# Fitting a minibinder to a glutathione S-transferase

How does a small protein cover a surface that is greasy in one place and charged in the next? Our target, a probable glutathione S-transferase from Pentapetalae, posed that problem: its helices offered nonpolar side chains, while nearby loops carried acids, lysines and backbone groups that need partners when water is displaced.

The target sequence: MGEVKLIGAWGSSMTWRVQMLLKMKGIEHEYVEEDLANKSPLLLQHNPVHKKVPVLLHNGKAIAESLVIIQYIEETWENGPSLLPKNPYDRAVARFWAKYFDETCLPAILKAIKTAGEEREKAKEEAIELLKFLDNEVKGKKFFGGDTIGLVDIALSFGAYWFDIILELVGLELITKDKLPNLCQWIDEFVNYSFVKENLPDRDRLTHVFKVMFPGSAAK

The starting binder, 94 residues long: SRLYAAIARARNLGDPDVDAFLDAAEDVLRERHGTVSDADVAFFRDFMRNAFEFFLRNPGMTVDDLDDFVRYFIDDFEDGSSFDVFFHTMAKYS

Predicted structure:
Amino acid sequence: MGEVKLIGAWGSSMTWRVQMLLKMKGIEHEYVEEDLANKSPLLLQHNPVHKKVPVLLHNGKAIAESLVIIQYIEETWENGPSLLPKNPYDRAVARFWAKYFDETCLPAILKAIKTAGEEREKAKEEAIELLKFLDNEVKGKKFFGGDTIGLVDIALSFGAYWFDIILELVGLELITKDKLPNLCQWIDEFVNYSFVKENLPDRDRLTHVFKVMFPGSAAK
Amino acid sequence: SRLYAAIARARNLGDPDVDAFLDAAEDVLRERHGTVSDADVAFFRDFMRNAFEFFLRNPGMTVDDLDDFVRYFIDDFEDGSSFDVFFHTMAKYS
Repeated sequence: MGEVKLIGAWGSSMTWRVQMLLKMKGIEHEYVEEDLANKSPLLLQHNPVHKKVPVLLHNGKAIAESLVIIQYIEETWENGPSLLPKNPYDRAVARFWAKYFDETCLPAILKAIKTAGEEREKAKEEAIELLKFLDNEVKGKKFFGGDTIGLVDIALSFGAYWFDIILELVGLELITKDKLPNLCQWIDEFVNYSFVKENLPDRDRLTHVFKVMFPGSAAK
Repeated sequence: SRLYAAIARARNLGDPDVDAFLDAAEDVLRERHGTVSDADVAFFRDFMRNAFEFFLRNPGMTVDDLDDFVRYFIDDFEDGSSFDVFFHTMAKYS
């Protein structure tokens, strides 16, 4: 299968997505920790377009963008555990929801975090309406992947764990039982799933760093 | 640059001027991205204030480190990746 390196950063949710798949498939790899405040020649050589982590190096060839990397891994190591279902329609639906979260939900949540007062309340309502589609999608399921975690579960990990910390610090009630009951249930299932729980970054260290970003009066 | 000079003033002269730093950082933001909304500028200045205060508390963070951070944060400003730059930078010194 060849040499595999993952260029990433501790605490990056996008790096975490790729690490989880590599671990799930038992793929041996070298992990290279990147300093995003002083990006290395290695990173800049292999992702000159976006200059971001994660980057997967497979036999010296670079693949960037976490969801693109995941699809490459799934196509390259086809046997064993998979985040993607075998049925082509089900694969397309999984990729749609992962893309929907990244391109629609994330910006809406970030907008609510960035704003205050009346503008925040409007942005919060917009984010909740967009998240209702995901709430409906996971209704009656343990995971988006069914009985086991799939692509959509891994993609939404930022929402389940990192955002839980950030939203508490900024005092923003976004994902609540009265508005998004199935997502609330899903978050509990996902973060307590043994494979996930054992591999999530340390919550106290994440919280310490997020307090620098959001020292805000709302947290105290 | 004015950004570098404001950072260096704080570290080398022990004379931090947060408003001068924020103004210089905002100039770089507007230069890189052209038109930015008032809400985006306010958000950016809040994050830069937090980064500057962190820099002041952390002598191991050099003038070059903060200057590089500001420029990489600005590069990623229009998407969520700027949070990763902020997070990982500060985690290095935490």

All structures and effects on binding were computed, and none was measured. Each candidate was built on and compared with the parent sequence, meaning the best design up to that point.

## 1. F43N and F54Y

We began in binder helix 3 with F43N and F54Y, which the calculation disfavored. Phe43 had rested against target Lys114, and Phe54 against target Val212. Added polarity may have spoiled that packing, but the candidate could not be placed reliably on the target.

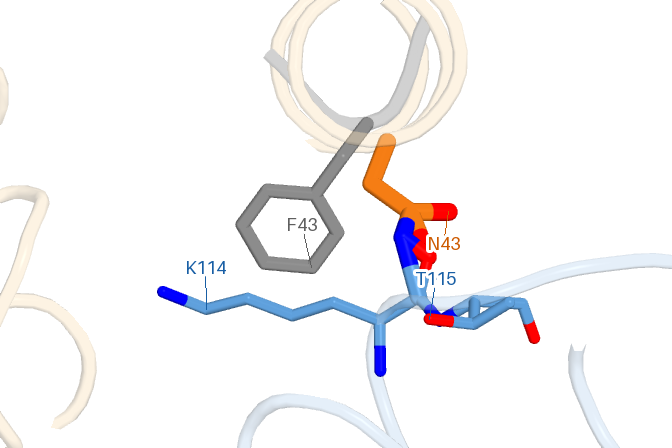
F43N, with the old side chain gray, the new one orange, and target Lys114 and Thr115 blue. These views use one predicted model apiece and draw its polar contacts as dashes; the description keeps to bonds found in a majority of the models.

## 2. D84F and H88K

In helix 5, D84F with H88K was strongly disfavored. Binder Asp84 had only grazed the target, whereas His88 had hydrogen-bonded to target Glu33 and the Glu34 backbone. No dependable complex emerged, so either the new bulk or the loss of those bonds could have been responsible.

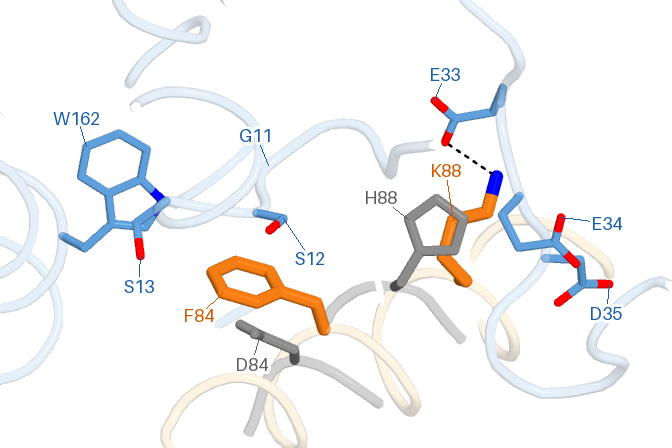
H88K and D84F near target Ser12, Glu33, Glu34 and Asp35.

## 3. N50L and F54V

The calculation also strongly disfavored N50L with F54V, in helix 3. Binder Asn50 had hydrogen-bonded to the backbone of target Met213, which a leucine side chain cannot do, and valine has less reach toward target Val212. Both explanations remained conjecture, since the binding geometry was uncertain.

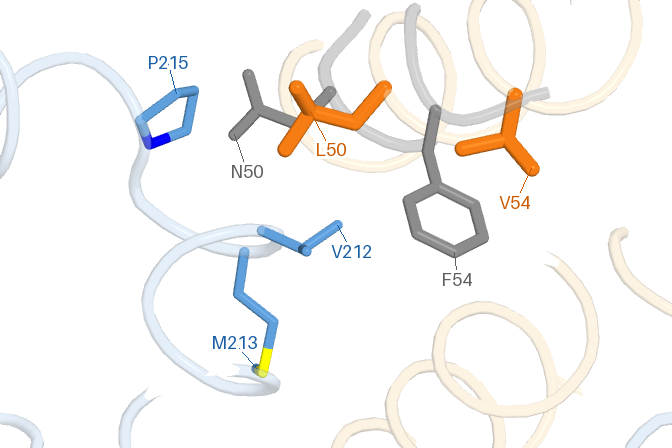
N50L and F54V beside target Val212, Met213 and Pro215.

## 4. D79H

D79H, a lone replacement in a binder loop, was disfavored. Asp79 had formed a salt bridge with target Lys52. The new arrangement was unresolved, but a mostly neutral histidine probably gave up that attraction.

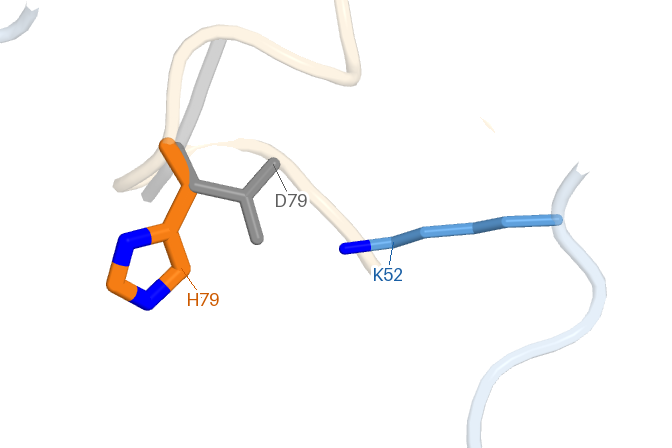
D79H beside target Lys52.

## 5. A39S and H88Q

A39S with H88Q was favored, and this candidate became the parent sequence. In helix 3, serine brushed target Glu119 much as alanine had. Binder Gln88 kept the hydrogen bonds to target Glu33 and the Glu34 backbone and also bonded to the Leu36 backbone, although packing on target Ala9 and Asp35 fell away. An amide, both donor and acceptor, plausibly suited this loop, but neither replacement was tested alone.

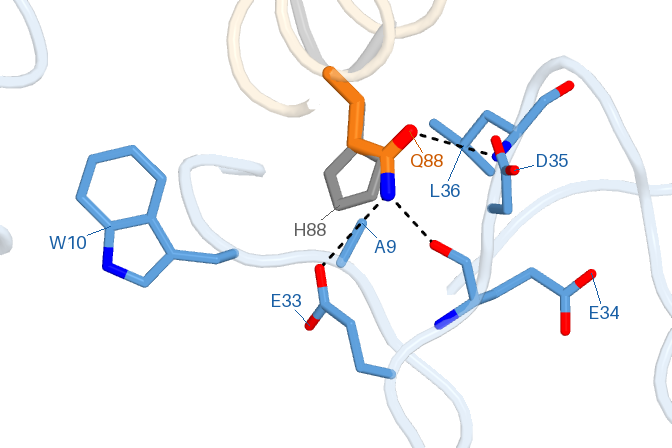
H88Q among target Ala9, Glu33, Glu34, Asp35 and Leu36.

## 6. Y72A

Next came Y72A in helix 4, which was strongly favored and carried forward. The tyrosine had leaned on target Lys39; alanine sat against target Ala37 instead, while binder Phe87 lost contact with target Met213. Removing the ring may have let the helix settle more comfortably against this loop, though the contacts alone hardly explained so large a gain.

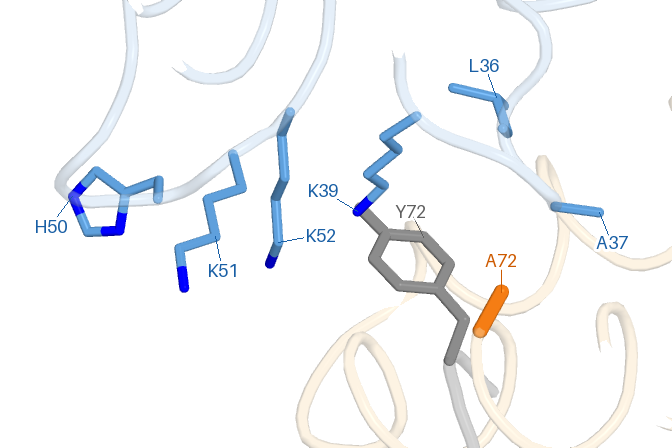
Y72A near target Leu36, Ala37 and Lys39.

## 7. F87A

The calculation favored F87A in helix 5, and it too was kept. The ring had contacted target Trp10, Gly11, Leu206, Val209 and Phe210, a patch that alanine only skimmed. Binder Met90 now reached target Val209 and binder Ala91 reached target Trp10, although binder Ser81 lost its hydrogen bond to target Lys52. Perhaps the ring, for all its contacts, had held its neighbors away.

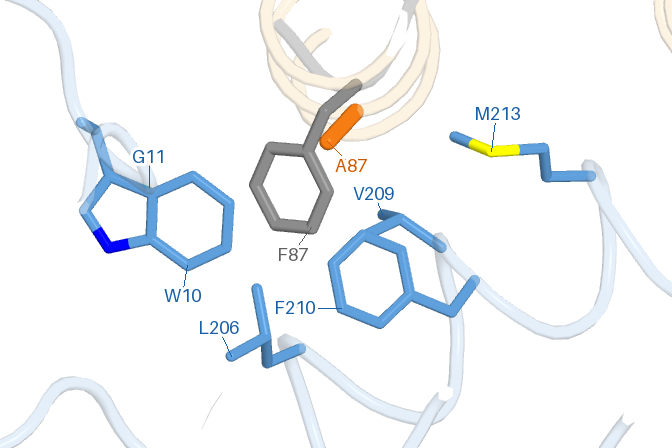
F87A facing target Trp10, Val209 and Phe210.

## 8. D76P and F83Y

Together, D76P and F83Y were strongly disfavored. Proline removed the salt bridge from binder Asp76 to target Lys39 and may have distorted helix 4. In helix 5, Tyr83 retained target Leu110 and Met213 but lost Ile166 and Phe214, suggesting that a hydroxyl fitted this nonpolar pocket poorly. The two effects could not be separated.

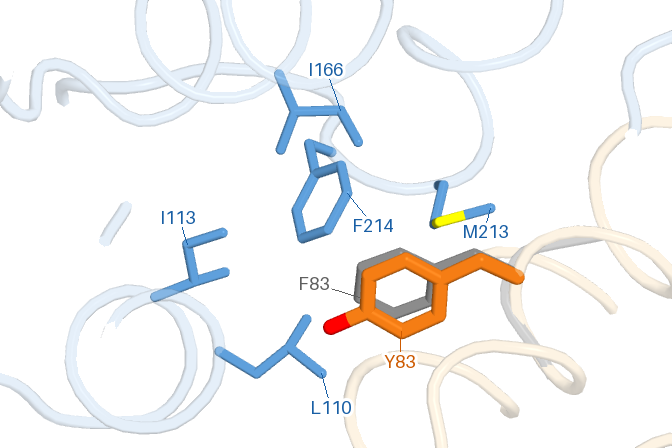
F83Y among target Leu110, Ile166, Met213 and Phe214.

## 9. D76N

On its own, D76N was disfavored. Asparagine has nearly the shape of aspartate without the charge, and the salt bridge gave way to glancing contact with target Lys39 and Lys52. Gains elsewhere, including the restored hydrogen bond from binder Ser81, apparently did not compensate in this parent sequence.

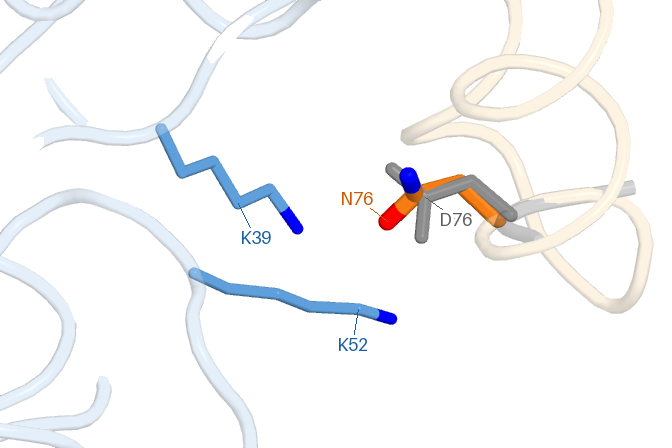
D76N near target Lys39 and Lys52.

## 10. D76W

At the same position, the calculation strongly disfavored D76W. Tryptophan spread across target Lys39, His50, Lys51 and Lys52, but the salt bridge vanished, as did the packing of binder Ser81 on target Lys52. A bulky ring seemed a poor exchange for an acid among these lysines.

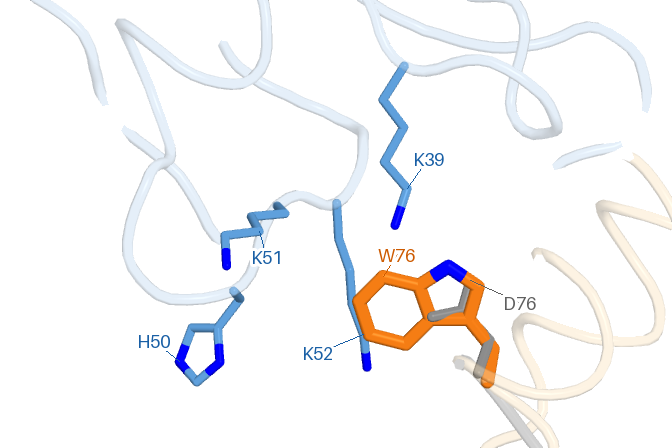
D76W against target Lys39, His50, Lys51 and Lys52.

## 11. F43M and F77Y

F43M with F77Y made little difference and was not retained. Binder Met43 lay against target Lys114 as phenylalanine had, and Tyr77, in a binder loop, turned a faint contact with that lysine into a hydrogen bond through its own backbone. Methionine may simply have supplied comparable nonpolar surface.

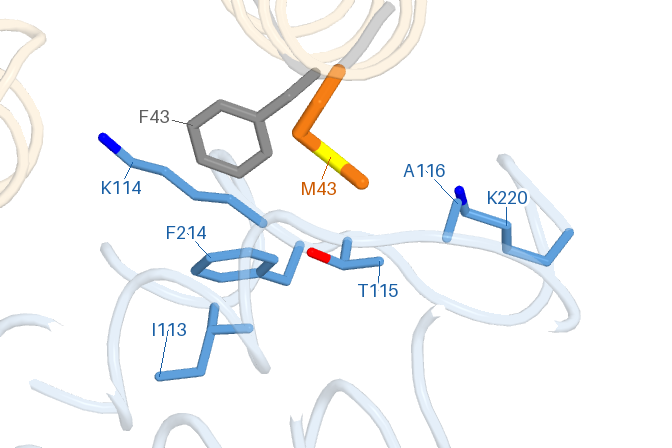
F43M near target Ile113, Lys114 and Phe214.

## 12. F43W and F86L

The pairing of F43W and F86L was disfavored. Binder Trp43 kept target Lys114, added Phe214 and hydrogen-bonded to the Ile113 backbone. In helix 5, Leu86 kept target Met213 but traded Val212 for Phe210. Losing the aromatic ring there may have been costly, though that replacement was never isolated.

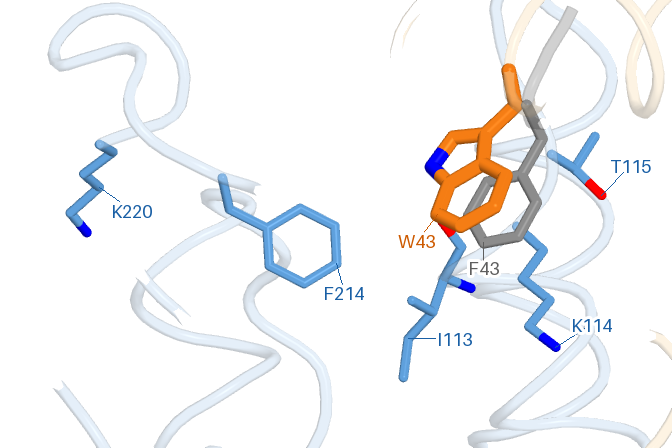
F43W beside target Ile113, Lys114 and Phe214.

## 13. F47V and Q88N

F47V with Q88N was favored, and both entered the parent sequence. The shorter amide of binder Asn88 preserved glutamine's hydrogen bonds. In helix 3, Val47 held target Met213 but released Phe214, which binder Phe43 picked up. Binder Phe73 also reached target Met213, and binder Ser81 regained its hydrogen bond, while binder Met90 left target Val212. The benefit may have come from this wider repacking.

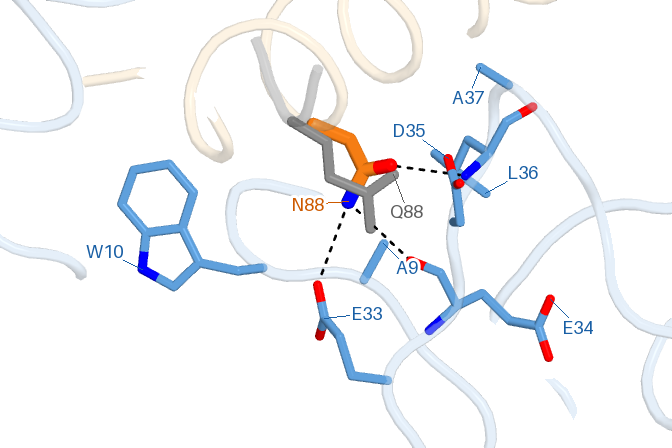
Q88N beside target Glu33, Glu34 and Leu36.

## 14. F43W

Tried alone, F43W was neither favored nor disfavored, so phenylalanine stayed. Tryptophan added target Met213 to the existing contacts with Lys114 and Phe214. The smaller ring apparently covered this patch well enough.

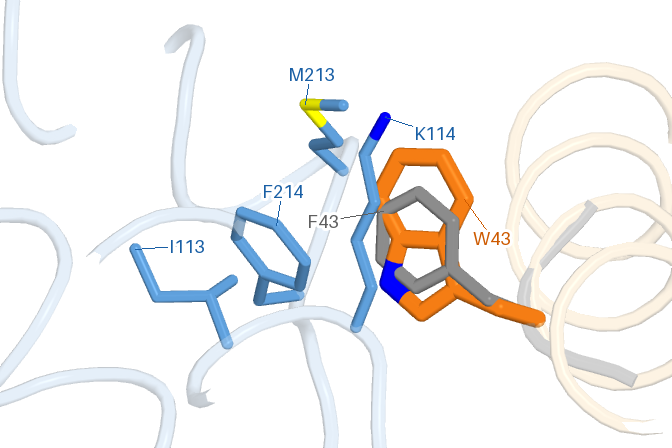
F43W with target Lys114, Met213 and Phe214.

## 15. D46N and D76N

D46N with D76N left the calculation about level, and neither was kept. Binder position 46, in helix 3, had no lasting target contact before or after. Asn76 again lost the salt bridge, while the backbone of binder Ala91 gained a hydrogen bond to target Arg205. That bond, the accompanying replacement or the changed parent sequence may have offset the earlier penalty.

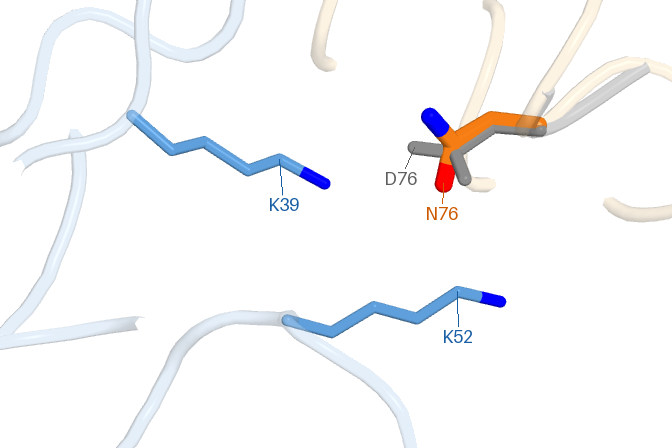
D76N alongside target Lys39 and Lys52.

## 16. D68R

The calculation was indifferent to D68R in helix 4, and the parent sequence stood. Aspartate had touched target Ala37, whereas arginine touched target Asn38. Tolerance of a charge reversal suggested that charge mattered little here.

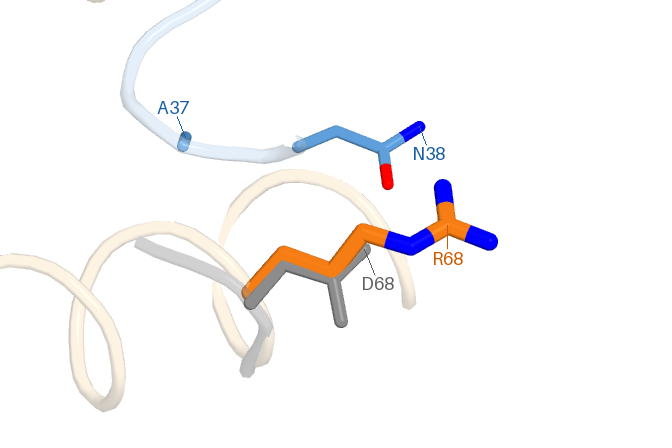
D68R near target Ala37 and Asn38.

## What the predictions favored

The best design was candidate 13, carrying A39S, F47V, Y72A, F87A and H88N relative to the start. It was strongly favored over the starting binder, and its interface was predicted with confidence.

Its sequence: SRLYAAIARARNLGDPDVDAFLDAAEDVLRERHGTVSDSDVAFFRDVMRNAFEFFLRNPGMTVDDLDDFVRAFIDDFEDGSSFDVFANTMAKYS

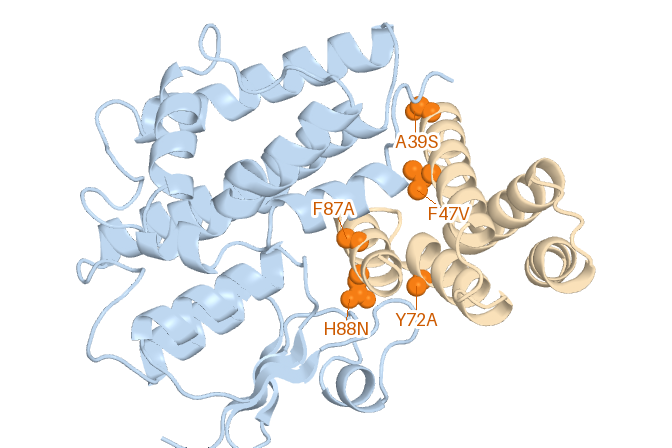
The final complex, with the target pale blue, the binder pale orange and side chains that differ from the start as orange spheres.

So what did this target want? The predictions favored nonpolar cover around target Val212, Met213 and Phe214, supplied by binder Phe43, Val47, Phe54, Phe73, Phe83 and Phe86, with position 43 also tolerating methionine or tryptophan. At binder positions 72 and 87 they preferred alanine to an aromatic ring, the clearest lesson because each replacement was tested alone.

Around that packing, the favored design placed amides at binder positions 50 and 88 to meet the target backbone, and acids at 76 and 79 to meet target Lys39 and Lys52, although the need for charge at 76 appeared to depend on context. The predictions argued against tryptophan at 76 and histidine at 79. More tentatively, because the evidence came from paired replacements, they argued against lysine at 88, bulk at 84, proline at 76, leucine at 50 or 86, and polar groups in the nonpolar patch.